The target is a K Homology domain-containing protein.

Target sequence: MLEIGNIKVPFARIGVLIGKEGTVKAKIEEEGKAKLDIDSENAIVTVYQKNDPLKALMALNVVQAIARGFNPEKAMLLFDDSVQLIVISIKEFVNKDAKRIKEIRGRLIGKEGHTREIIEELTGTYISISGNTVSILGDFISIQYAREAVNMILQGRKHKTVYSYLEKNVGELKFRKMEESFGGS

Starting binder: MVDIILAIFEALAKQADESQRSTLEKLYKALKKLKSSGDSSSSNSSIFQQALNLIKFVKRQIRRKRQ

Predicted starting complex, target first:
């Protein structure tokens, strides 16, 4: 079997990746036509393809989503060719200043998680904030708007400005998604 | 990994229309530049994710045109 790639997975996420009685690992291998080698000692997951390199790449992407904090059910959506994952490094915006990283994480989450939830609701995406990353999972249309909203927060824009952007664009987002579903005939 | 992604791009390019091919060519060039720089870091996750996201998008667009 040919190695597709490997990912370092936080130790805390290895158990989620394996799942109860290995069922999550087995499901990823089945859907991805792949073999997963999970090195629990070093927290490295290696993906090997059998005979479908694209499916195996999707499996690697599912492993990455679990590593970034998405539950397996959400991560499995990445086997659908309309669903995408974006991982954004917070460190790139704050010169690796730990105090600023913590501040930015707080702004992304918001009071009682409201900022993250509002972005998710308005765009129809899932957002996970884990360590020094913020990750977005959603269809290829919706994810563009959620990415822009997250970028605005990382750049220091006020939450009011971010929500106004999303609210102004909700109609266009819904139209683009409907057009994609019906092929725009 | 880069070699596998490049092979998938070549296969998709045979089926793509002109606008899809232009998009594929841009990412293909970016991946070749990454490969020629010699860093085989097995998951440059930003480039990997961008490549996979684009492959999935183009594959979907090709399928829609055949309906």

Every structure and binding outcome here is predicted, and none has been measured.

## Mutant 1: I8->L

We begin in the binder's first helix, where I8 rests against the target's P53 and L54. With I8->L, predicted binding is about level with the starting design, so we keep isoleucine. Leucine holds L54 but lets go of P53, suggesting that the second contact matters little.

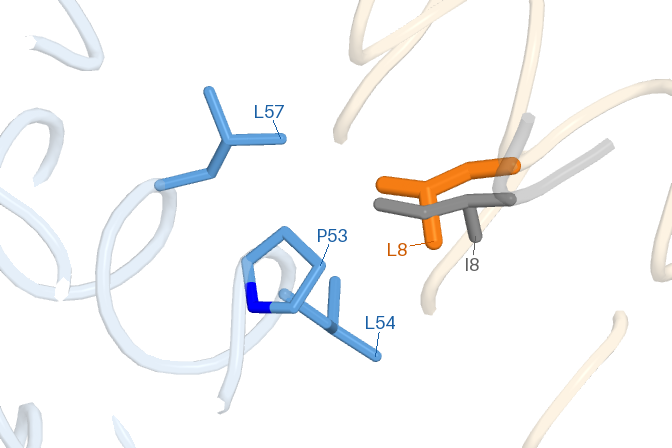
I8->L beside the target's P53, L54 and L57, with the old side chain in gray, the new one in orange and target residues in blue. These views use one predicted model apiece and draw its polar contacts as dashes; the description keeps to bonds found in a majority of the models.

## Mutant 2: Q61->K

In the binder's third helix, Q61 only grazes the target's F140 and E180. The Q61->K change is predicted to hurt binding, and we leave it behind. Yet the lysine forms a salt bridge with E180, so the contacts don't explain the loss.

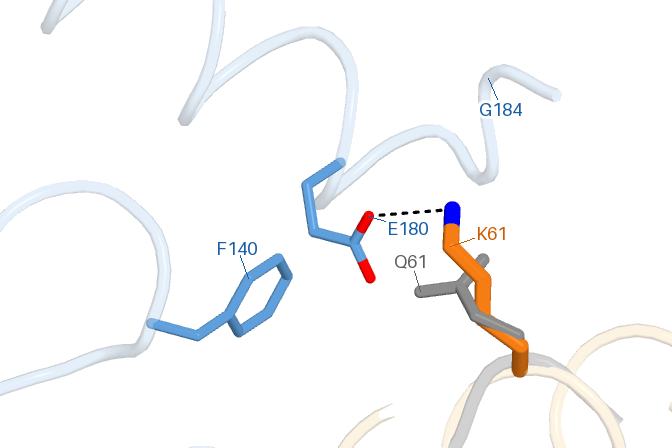
Q61->K with the target's F140, E180 and G184.

## Mutant 3: K56->E

On the same helix, K56 lies against the target's M58 and D81 and hydrogen-bonds to the backbone of L78, D80 and V83. With K56->E, predicted binding worsens sharply, and lysine stays. The mutant has no reliable pose to inspect. Most likely, backbone carbonyls and nearby aspartates welcome a positive amine and repel a carboxylate.

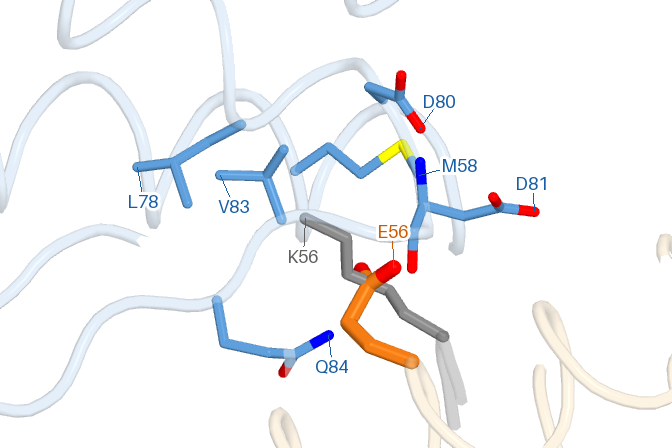
K56->E with the target's M58, L78, D80, D81, V83 and Q84.

## Mutant 4: F48->N

Earlier in that helix, F48 covers the target's L57 and L60. The binder with F48->N is expected to bind less avidly than the best design so far, so we drop it. Asparagine reaches only L57, and a small polar group is probably a poor cover for two leucines.

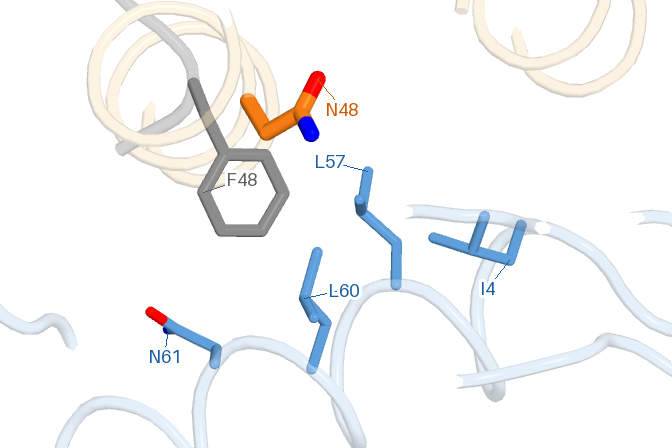
F48->N with the target's I4, L57, L60 and N61.

## Mutant 5: I5->L

Back in the first helix, I5 just brushes the target's L57. According to the prediction, I5->L makes the binder better at holding the target, and we carry it forward. Leucine also only brushes L57, although the binder's R60 now leans on the target's D81. The contacts offer no clear explanation; perhaps leucine simply sits more comfortably in a helix.

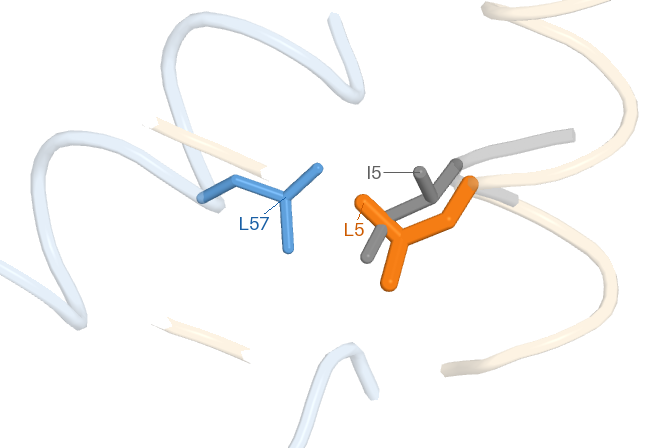
I5->L beside the target's L57.

## Mutant 6: F48->L

We return to F48 and its contacts with the target's L57 and L60. In the model, the binder bearing F48->L engages the target less tightly than the best design so far, and phenylalanine stays. Leucine makes no lasting contact, and a new hydrogen bond from the binder's R64 to the target's G183 backbone does not compensate. This patch seems to need the ring's size and shape as well as its hydrophobicity.

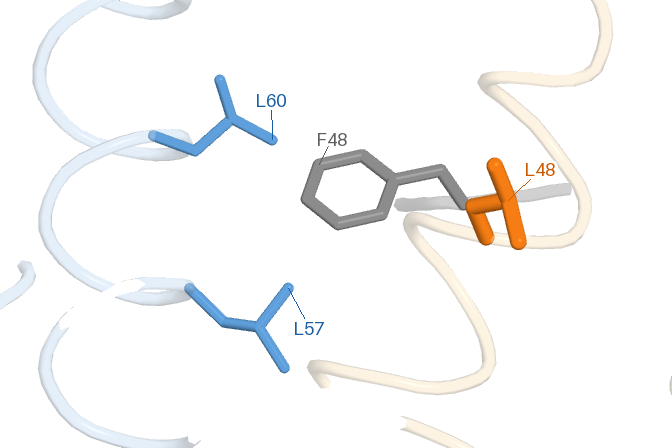
F48->L with the target's L57 and L60.

## Mutant 7: N53->A + R64->E

Both positions lie in the third helix. N53 touches the target's Q84 and makes hydrogen bonds involving Q84 and the L85 backbone, while R64 holds the target's E180 through packing, a salt bridge and a backbone hydrogen bond. Against the best design so far, N53->A + R64->E ranks about equally for predicted binding, and we adopt neither mutation.

Alanine still touches Q84 but loses the hydrogen bonds. Glutamate hardly reaches E180, which the binder's R60 now lies against. The lost bonds may be dispensable, though one mutation could be masking the other.

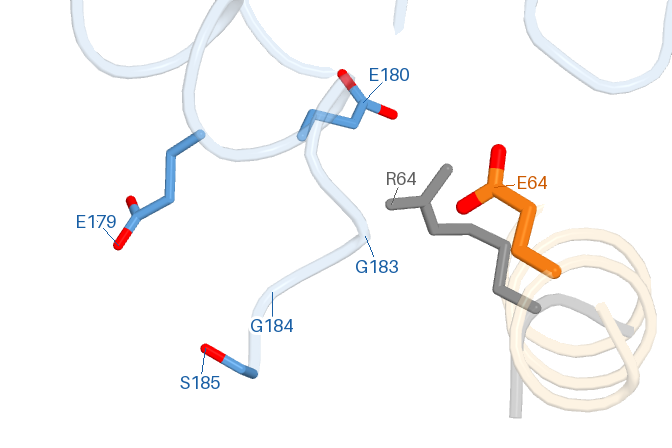
R64->E with the target's E179, E180, G183, G184 and S185.

## Mutant 8: R60->Y

The binder's R60 sits against the target's D81 and S82 and forms salt bridges with D81 and E180. The R60->Y change is predicted to help binding, and it joins the best design so far.

Tyrosine keeps the packing on D81 and S82, adds F140 and hydrogen-bonds to E180. Meanwhile the binder's K59 picks up packing and a salt bridge with D81. The likely advantage is that the ring meets an aromatic neighbor and the hydroxyl satisfies one acid, while K59 looks after the other.

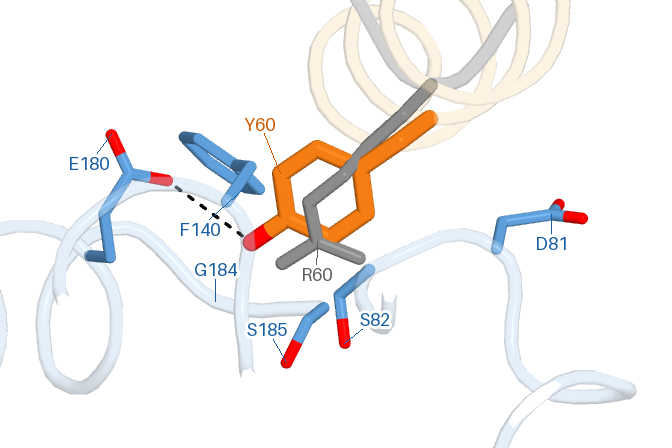
R60->Y with the target's D81, S82, F140, E180, G184 and S185.

## Mutant 9: R64->K

One helical turn along, R64 contacts the target's E180 and pairs with its charge. With R64->K, predicted binding holds about steady, so arginine remains. Lysine still lies against E180, trading the salt bridge for a hydrogen bond to its backbone. As mutant 7 suggested, this salt bridge seems optional.

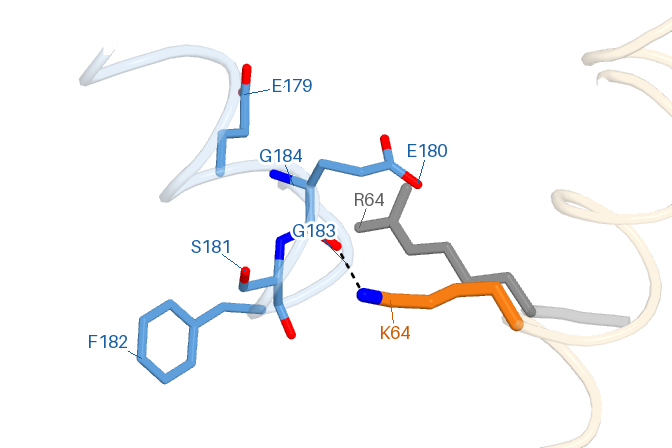
R64->K with the target's E179, E180, S181, F182, G183 and G184.

## Mutant 10: K56->H

Recall that K56 touches the target's M58 and D81 and bonds to the backbone of L78, D80 and V83. The binder with K56->H is expected to bind far less avidly than the best design so far, and we discard it.

Histidine keeps the packing but none of those hydrogen bonds. The binder's Q49, I55 and K59 also lose packing contacts, while its N-terminal end gains a little. Together with the glutamate result, this suggests that the site needs lysine's long reach and charged, hydrogen-donating tip.

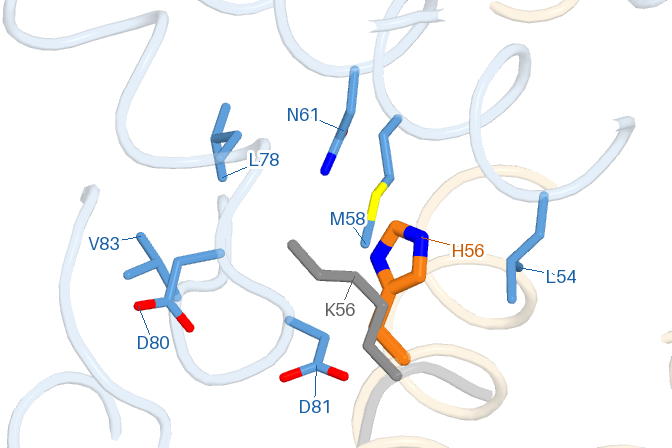
K56->H with the target's L54, M58, N61, L78, D80, D81 and V83.

## Mutant 11: F48->K + Q49->M

The binder's F48 covers the target's L57 and L60, while Q49 rests on L85 and hydrogen-bonds to its backbone. The prediction is that F48->K + Q49->M makes the binder worse at holding the target, so neither mutation is kept.

Lysine only skims the target's I4 and G5, and methionine only skims N61. The binder's Y60 loses the target's S82 and shifts its hydrogen bond to the E180 backbone. Losing the ring at 48 is a plausible cause, given the earlier mutants, but we cannot separate it from the change at 49.

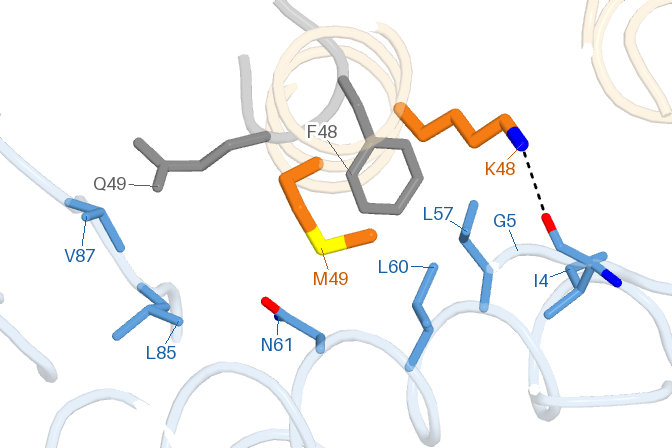
F48->K + Q49->M with the target's I4, G5, L57, L60, N61, L85 and V87.

## Mutant 12: D39->S

D39 sits in a binder loop, with no stable hold on the target. The binder bearing D39->S is modelled to engage about as tightly as the best design so far, and we keep aspartate. Serine makes no lasting contact either, which probably accounts for the indifference.

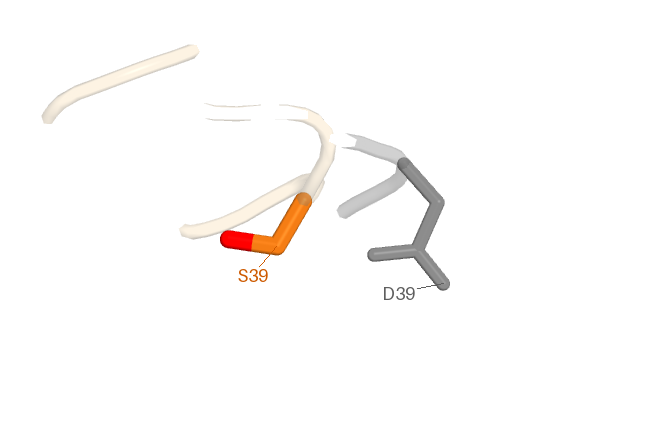
D39->S, with the old binder laid onto the new pose and no target residue close enough to draw.

## Mutant 13: D17->T

D17, in another binder loop, also lacks any persistent target contact. The D17->T mutant ranks below the best design so far for predicted binding, and we set it aside. Threonine stays clear of the target too. However, the binder's F48 loses the target's L60 and Y60 loses its hydrogen bond to E180, although I8 gains P53. The effect is presumably indirect, perhaps through how the loop positions the helices.

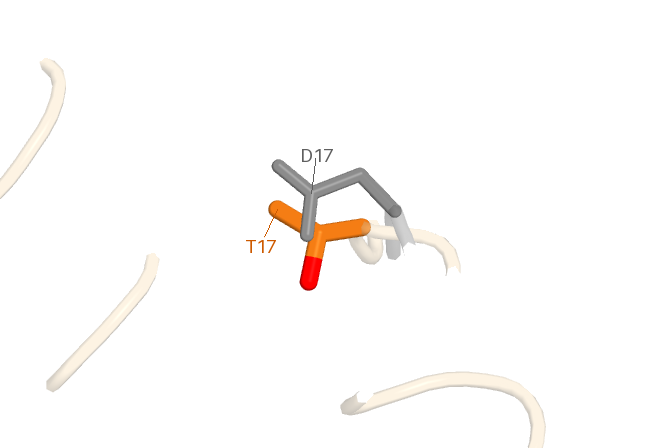
D17->T, with no target residue close enough to draw.

## Mutant 14: K59->R + Q61->K

In the third helix, K59 touches the target's L54 and D81 and forms a salt bridge with D81, while Q61 now has no regular contact. The K59->R + Q61->K change is predicted to help binding, and we carry both mutations forward.

Arginine keeps L54 and the D81 salt bridge, despite coming near the target's positive K55. K61 pairs with E180, and the binder's I8 gains P53. Q61->K made the same salt bridge in mutant 2 and fared worse, so its value may depend on its neighbors. With R60 now a tyrosine, E180 may have more use for another positive partner, but neither mutation can take the credit alone.

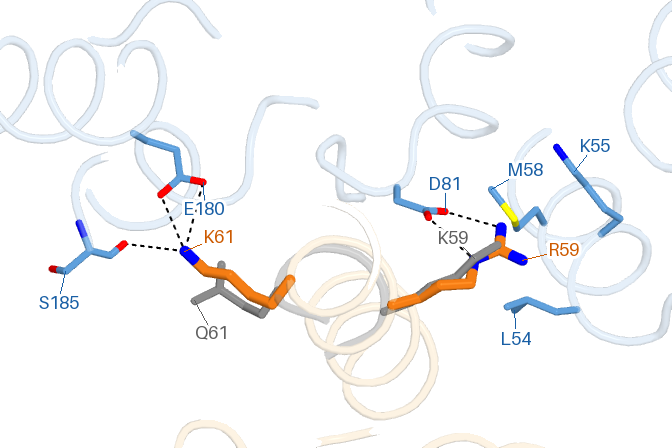
K59->R + Q61->K with the target's L54, K55, M58, D81, E180 and S185.

## Mutant 15: I8->L

We revisit I8->L in this newer background, where the binder's I8 contacts the target's P53 and L54. Predicted binding stays about the same, and isoleucine remains. Leucine again keeps only L54, and the binder's N53 loses its backbone hydrogen bond with the target's Q84. Either hydrophobic side chain appears adequate.

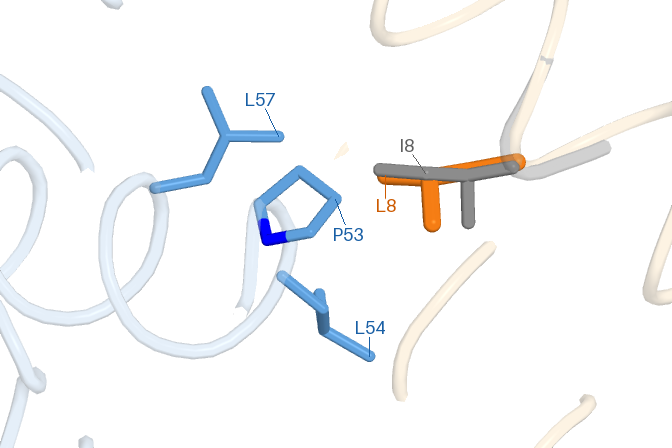
I8->L with the target's P53, L54 and L57.

## What this target wants

The best design overall is mutant 14, carrying I5->L + K59->R + R60->Y + Q61->K. It ranks far above the start for predicted binding, and its interface is modelled with confidence.

Final binder: MVDILLAIFEALAKQADESQRSTLEKLYKALKKLKSSGDSSSSNSSIFQQALNLIKFVRYKIRRKRQ

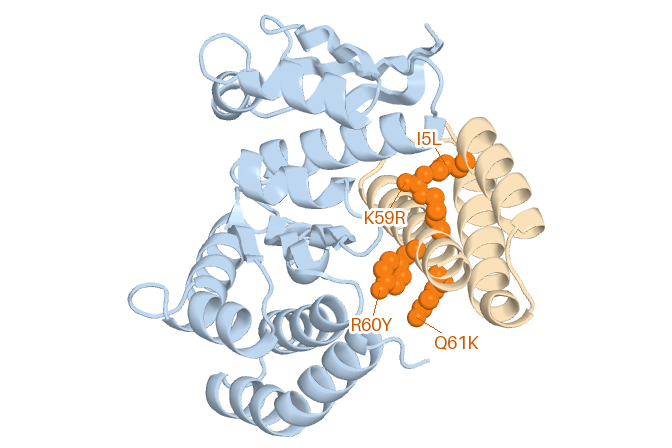
The whole final complex, with the target in pale blue, the binder in pale orange and side chains that differ from the start as orange spheres.

The predictions favor a binder whose third helix carries most of the interface. Above all, they favor lysine at binder position 56, reaching the target's backbone at L78, D80 and V83. They also favor phenylalanine at 48, covering the target's L57 and L60. From the first helix, leucine at 5 and either isoleucine or leucine at 8 extend that hydrophobic cover.

Near the target's D81, F140 and E180, the predictions prefer tyrosine at 60, flanked by arginine at 59 and lysine at 61 taken as a pair. Binder positions 39 and 64 look tolerant.

They argue against an acid or histidine at 56, a smaller or polar residue at 48, and threonine at 17, despite its distance from the target. Nor do they reliably reward an extra salt bridge, which has to be judged alongside the residues around it.